Substitutions in a nanobody against a Rhizobium formyl transferase domain protein

The target was the formyl transferase N-terminal domain-containing protein of Rhizobium sp. Root149.

Target sequence: MPDHIREQARYCIGYHPSLLPLHPGKIAVAEAIAAGDRVTGGTVYHLTDAMDGGPIAFQDWCFIGKGETPADLWRRALGPMGLELLLKTVDHLAAYGFIPAEEQERV

Starting nanobody, numbered sequentially along the chain: QVQLVESGGGLVQAGGSLRLSCAASGFISRNVFMWWYRQAPGKEREWVAAINVIIGTKWYADSVKGRFTISRDNAKNTVYLQMNSLKPEDTAVYYCNVLPIYRGRRKQDYWGQGTQVTVSA

The two are predicted to dock like this:
Amino acid sequence: MPDHIREQARYCIGYHPSLLPLHPGKIAVAEAIAAGDRVTGGTVYHLTDAMDGGPIAFQDWCFIGKGETPADLWRRALGPMGLELLLKTVDHLAAYGFIPAEEQERV
Amino acid sequence: QVQLVESGGGLVQAGGSLRLSCAASGFISRNVFMWWYRQAPGKEREWVAAINVIIGTKWYADSVKGRFTISRDNAKNTVYLQMNSLKPEDTAVYYCNVLPIYRGRRKQDYWGQGTQVTVSA
């Protein structure tokens, strides 16, 4: 039991509420809204020394509602999306023994 | 600087097929997402299909699942929409839209001219 927990801990993954590599950083939801983006999304990615810059495991998208606040967008879409994507990540690891990793394009 | 050119539209009878193309130019780096939208006369523009061009994930509106297939050719920087089993309800101008990987603020002017699809009974 403990050894399986330690082996799974070798993956360090996070969820960021943007379509990485777009809008990295702590105000990603507000940034997408302020930029006038029609869409945003969420990214499960591998944590590295680069802030929000590690390889992408899974990503999904959603529309931004006209006039929608960051809090409403989180509650309606980005929070639930994060849960779904993290569950997908765990399921993939259980089924295939690894988490997908696609390098982000630098900008 | 981003330019999108849709093509492949036309007149087809119900049950027929068309393949739309969206060629994108002016990018220094790859797009993250590409979408197809459509707009019928007197209706709001609606989403049809999407693809994440980096990881290959695809999404479809319920109205087109099983009939339409989105695909890409990254070497040509082109996205396709294969439309099978077309219905009169699919009649619309079809637009592609992109979300590029650069930081510039390009508002909603990343739309092309669109390509007309007309499905007759």

Every structure and outcome here was predicted, and nothing was measured.

1. The first mutant combined N31F in CDR1 with I101L in CDR3. N31 had no stable target contact, and I101 rested against target V107. Relative to the starting design, the pair improved predicted binding, and the mutant became the parent. F31 also found no lasting partner, while L101 lay against target P21. Leucine's different branching may have suited this nonpolar loop residue, although neither substitution was tested alone.

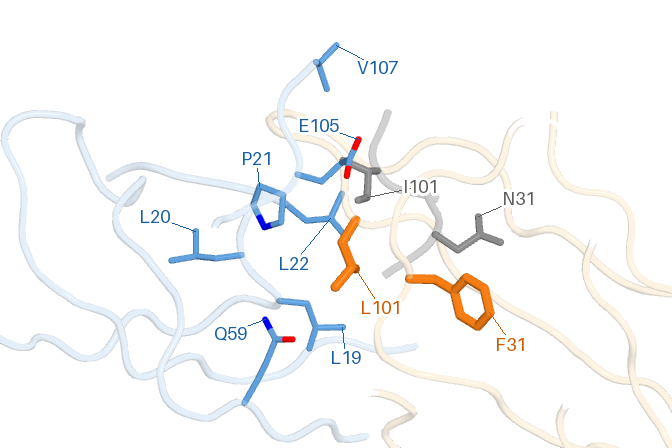
I101L and N31F with target P21, L22, E105 and V107, showing old side chains in gray, new ones in orange and target residues in blue. The close-ups each come from a single predicted structure, whose polar contacts are dashed; the text counts only contacts that most of the models share.

2. I54G in CDR2 was paired with Y102R in CDR3. I54 had no consistent partner, and Y102 grazed target V107. The mutant was predicted to be a better binder than the parent and replaced it. G54 brushed target E102, R102 brushed target P21 and L22, and binder F31 now lay along target E102, E103 and Q104. With such light contacts at the substituted sites, the benefit may have come indirectly, through loop settling.

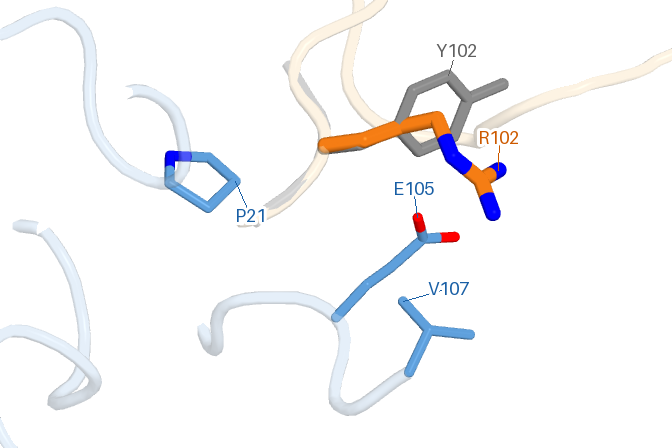
Y102R with target P21, E105 and V107.

3. W59T in CDR2 came with N97G in CDR3. W59 covered target D60 and W61 and hydrogen-bonded to D60, while N97 hydrogen-bonded to target R38. In silico, affinity declined steeply, and the parent was kept. T59 formed a hydrogen bond to target W61, G97 lost contact, and the nanobody shifted. The new bond probably could not make up for losing both a broad aromatic surface and a polar anchor.

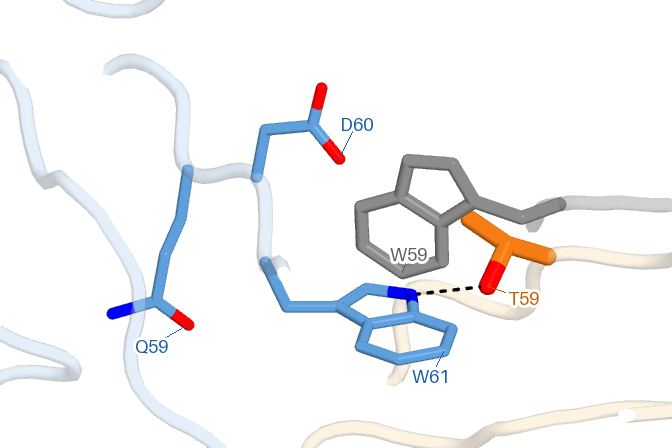
W59T with target Q59, D60 and W61.

4. F31G and R105G removed two large side chains. F31 had touched target E102, E103 and Q104, and R105 in CDR3 had leaned on target H23 and E31. For predicted binding, the pair was inconsequential, so the parent stayed. Both glycines made only faint contacts, but binder I55 reached target E102, and binder R103 paired backbones with target E105. These gains may have offset the losses.

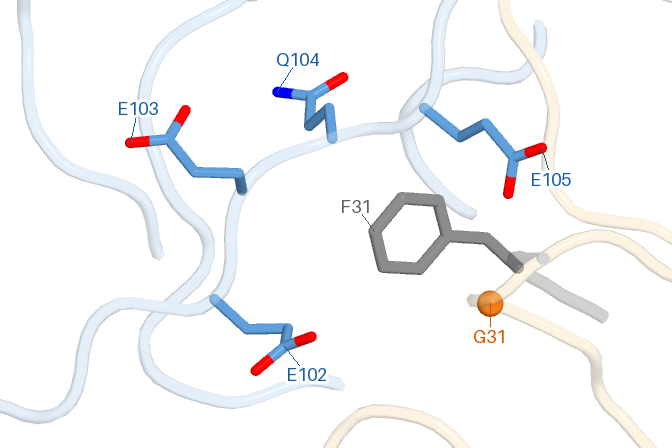
F31G with target E102, E103, Q104 and E105.

5. R30N in CDR1 accompanied T57V in CDR2. R30 lay against target E105 and hydrogen-bonded to it through the backbone, whereas T57 had no stable contact. The computed outcome against the parent was a wash, and neither substitution was retained. N30 only skimmed target E105, and V57 skimmed target Q59, suggesting that neither original side chain was essential.

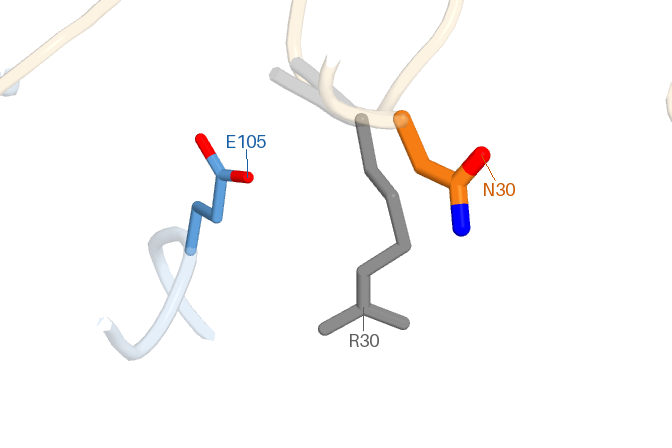
R30N with target E105.

6. S29R in CDR1 was combined with R103K in CDR3. S29 grazed target E105, while R103 rested on target P24 and hydrogen-bonded to the backbone of target M51. The pair reduced modelled binding and was dropped. R29 pressed against target E105 and K103 against target P21 and P24, but the M51 bond vanished, as did a backbone bond between binder G104 and target H23. Lysine kept the charge but perhaps lacked arginine's hydrogen-bonding geometry.

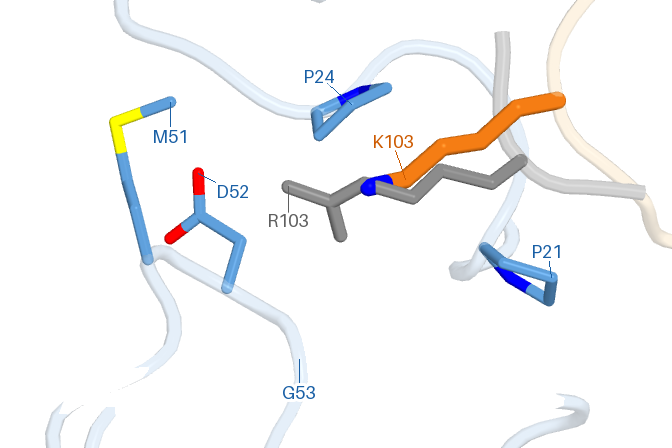
R103K with target P21, P24, M51 and D52.

7. The next mutant carried G54D and L101V. G54 lightly touched target E102, and L101 sat against target P21 and L22. It was predicted to bind far worse than the parent and was discarded. D54 lay near the like charge of target E105, and V101 met target V107 instead of its former partners. Charge repulsion and valine's shorter reach could both have contributed.

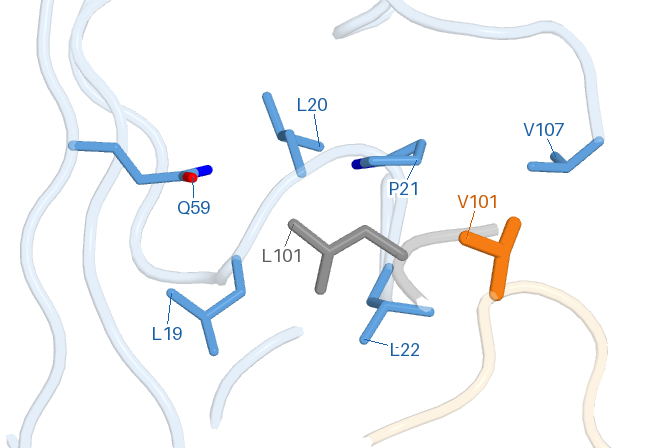
L101V with target P21, L22 and V107.

8. P100A and D109A both changed CDR3. P100 brushed target L22, and D109 formed a salt bridge with target R38. Computed affinity fell sharply, leaving the parent in place. Neither alanine held a contact, and the nanobody moved on the target. Likely causes were the missing charge pair and a loop no longer stiffened by proline.

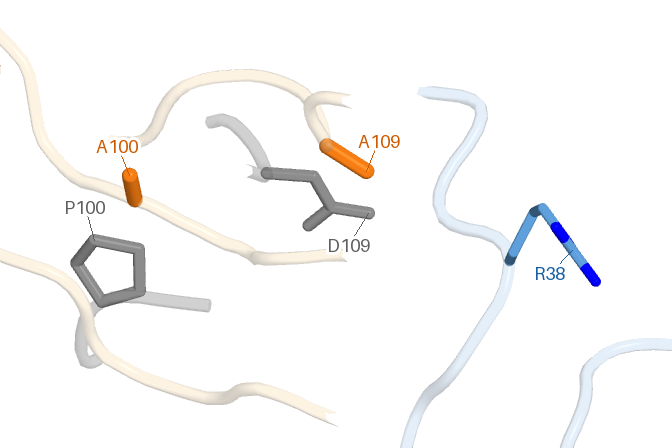
D109A and P100A with target R38.

9. W35F in CDR1 was joined by N97D. W35 nestled against target V39 and W61, and N97 hydrogen-bonded to target R38. For predicted binding, the pair was very harmful and was rejected. F35 kept both partners and D97 formed a salt bridge with R38, yet the pose changed and binder F33 left target W61. The smaller ring or the added charge may have unseated the aromatic cluster.

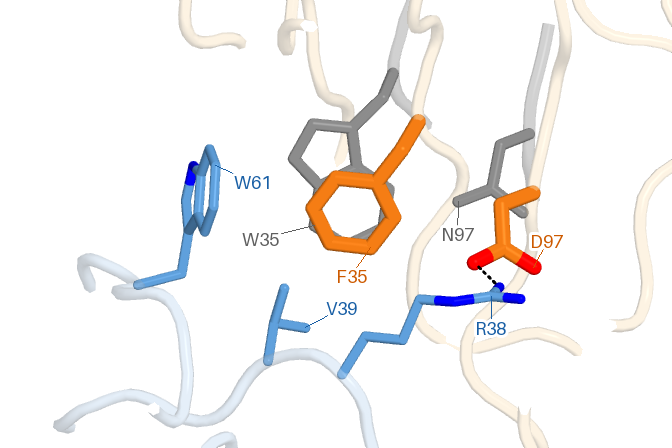
W35F and N97D with target R38, V39 and W61.

10. L101D was tested with R103A. L101 contacted target P21 and L22, and R103 engaged target P24 and the M51 backbone. The modelled outcome was a large loss, so the parent remained. In a shifted pose, D101 only grazed target L22, and A103 had no stable partner. A carboxylate probably suited this nonpolar patch poorly, and alanine could not supply arginine's side-chain hydrogen bond.

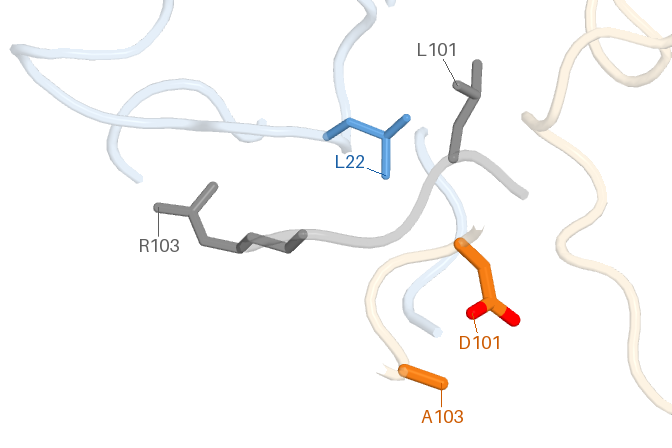
L101D and R103A with target L22, the parent overlaid on the mutant's pose.

11. N52R in CDR2 was paired with R105G. N52 hydrogen-bonded to target Q59, and R105 lay against target H23 and E31. Together they improved predicted binding, and this mutant became the parent. R52 kept the Q59 bond and added a salt bridge to target E102. G105 brushed target V107, while binder I55 gained contact with target F58 and a backbone hydrogen bond to target E102. The new charge pair was a plausible cause, though its effect was not isolated.

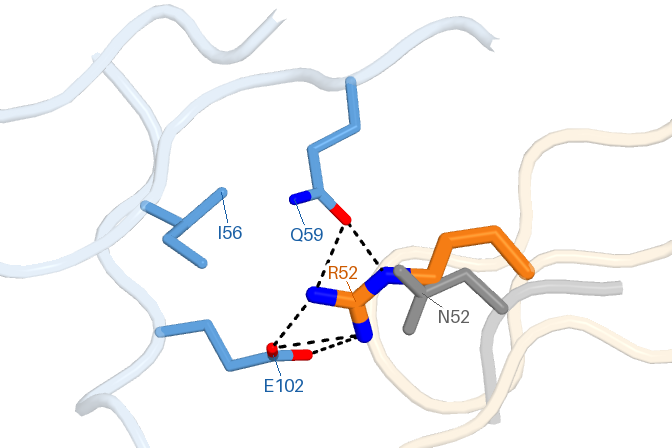
N52R with target I56, Q59 and E102.

12. F31N and L101I restored two starting residues. In the new parent, F31 rested on target E102 and L101 on target L22. The mutant was a worse predicted binder and was set aside. N31 hydrogen-bonded to target E105, and I101 touched target P21 and L22. However, binder I55 lost target F58 and binder L99 lost target L22, so weaker nonpolar packing nearby may have outweighed the local gains.

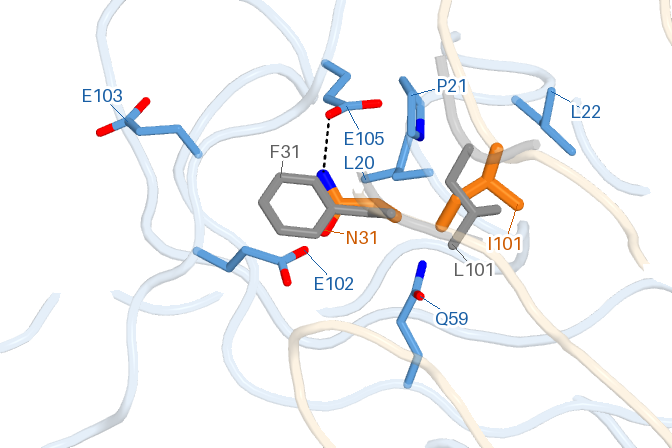
L101I and F31N with target P21, L22, E102 and E105.

13. F31N was next combined with G54I. Both old residues touched target E102, the glycine only lightly. In silico, affinity declined relative to the parent, which was retained. N31 lay against target E105 and I54 still grazed target E102, but binder R52 lost its salt bridge. Bulk at position 54 may have disturbed CDR2, consistent with the earlier loss involving aspartate there.

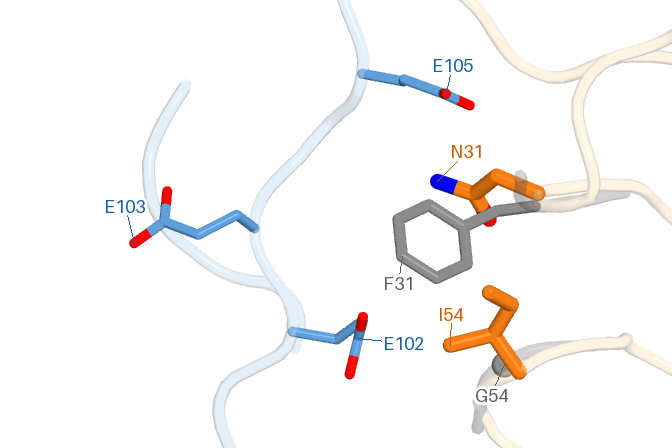
F31N and G54I with target E102, E103 and E105.

14. T57W came with P100I. T57 had glancing contact with target K88, and P100 with target L22. For modelled binding, the pair was harmful and was not kept. W57 spread over target F58, Q59 and K88, while I100 still brushed L22. Binder R30 and R103 both lost backbone hydrogen bonds to target E105, perhaps costing more than the added surface repaid.

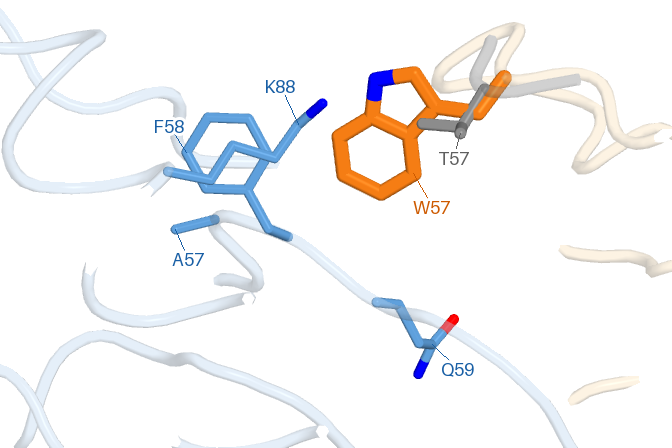
T57W with target A57, F58, Q59 and K88.

15. P100Q and L101F altered neighbours that both touched target L22, the proline only faintly. The predicted outcome against the parent was a heavy loss, and both were dropped. Q100 held no contact, while F101 covered target L19, P21 and L22. Binder L99 lost target L22, and binder S29 and R30 lost hydrogen bonds to target E105. The ring may have crowded the site, or the loop may have needed proline's constraint.

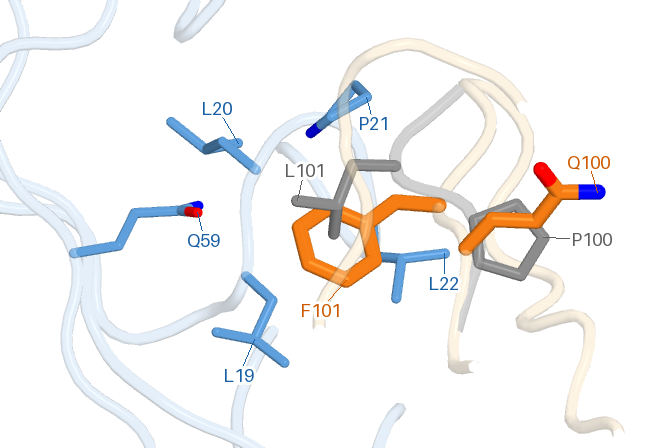
L101F and P100Q with target L19, P21 and L22.

16. L99V and D109G were made in CDR3. L99 leaned on target L22, and D109 paired with the charge of target R38. They reduced computed binding, and the parent stood. The nanobody shifted, leaving V99 in faint contact with target L22 and V39, and G109 with target R38. Shortening both side chains probably loosened a nonpolar contact and an ionic one at once.

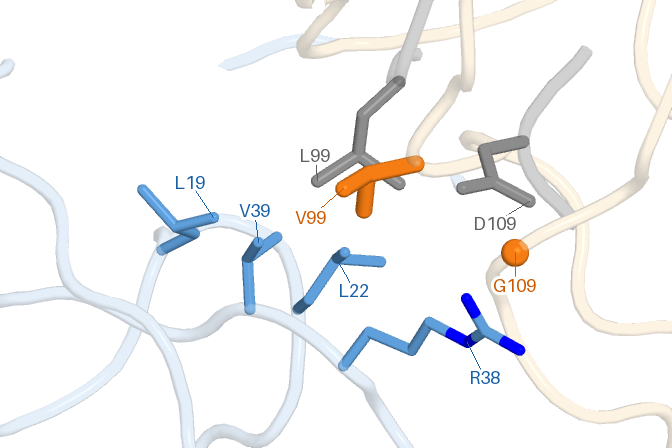
L99V and D109G with target L22, R38 and V39.

17. R52L was combined with G105P. R52 bonded to target Q59 and E102, and G105 skimmed target V107. The mutant was predicted to be a far worse binder than the parent and was rejected. L52 touched target Q59 without either polar bond, P105 had no lasting contact, and binder F33, Y37 and A50 each lost a target partner. Leucine could not replace the salt bridge, and proline may have restricted CDR3 unfavourably.

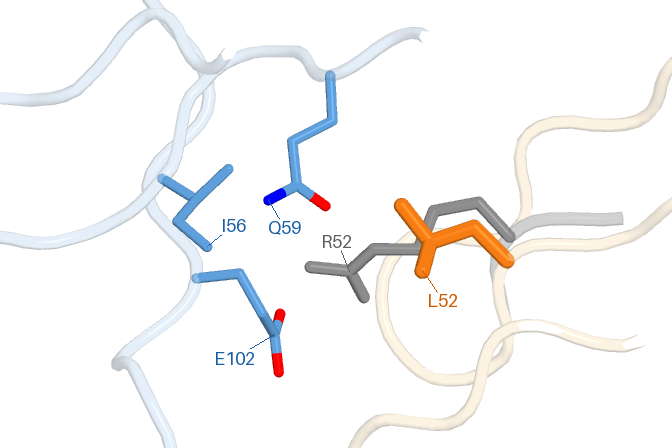
R52L with target I56, Q59 and E102.

18. I55T in CDR2 accompanied R102L. I55 rested on target F58 and made a backbone hydrogen bond to target E102, while R102 lay across target E105 and V107. In silico, affinity declined, so the parent was kept. The pose moved, with T55 against target E102 and L102 just reaching target L22 and V107. Threonine probably offered F58 too little nonpolar surface, and leucine removed a positive charge near an acidic stretch.

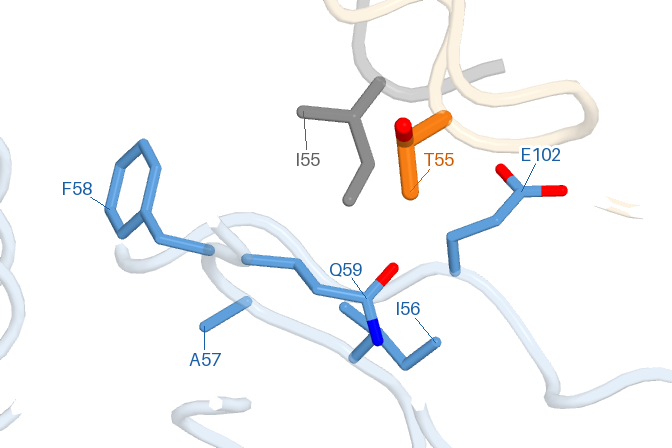
I55T with target I56, F58, Q59 and E102.

The best design was mutant 11, which carried N31F, N52R, I54G, I101L, Y102R and R105G. It was predicted to bind far better than the starting nanobody, and its interface was modelled with confidence.

Final sequence: QVQLVESGGGLVQAGGSLRLSCAASGFISRFVFMWWYRQAPGKEREWVAAIRVGIGTKWYADSVKGRFTISRDNAKNTVYLQMNSLKPEDTAVYYCNVLPLRRGGRKQDYWGQGTQVTVSA

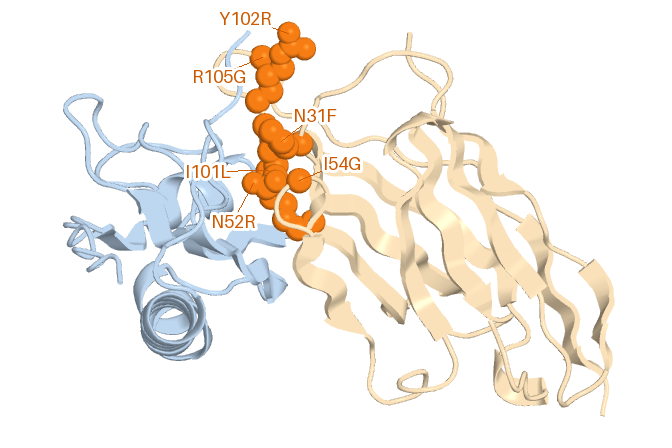
The final complex, with the target in pale blue, the nanobody in pale orange and the substituted side chains as orange spheres.

Because substitutions came in pairs, the preferences at single positions remain inferences. The predictions favoured an aromatic core of binder F33, W35, Y37, W47 and W59 over the target strand residues around W61 and F63. Beside it, they favoured leucines at binder positions 99 and 101 against target L22, and binder I55 against target F58.

Around this core, the predictions favoured matched polar partners: binder N97 and D109 for target R38, and binder R52 for target Q59 and E102. Binder R102 and R103 suited the target's acidic C-terminal stretch, with R103 also hydrogen-bonding to the target backbone. Glycine at binder position 54 and proline at 100 were preferred despite little contact, possibly for loop shape. Binder positions 30, 31, 57 and 105 tolerated some changes, although both mutants that restored N31 lost ground.

The predictions argued against shrinking the core tryptophans, placing acidic residues at binder positions 54 or 101, removing the salt bridges, or adding bulk at the expense of hydrogen bonds to target E105.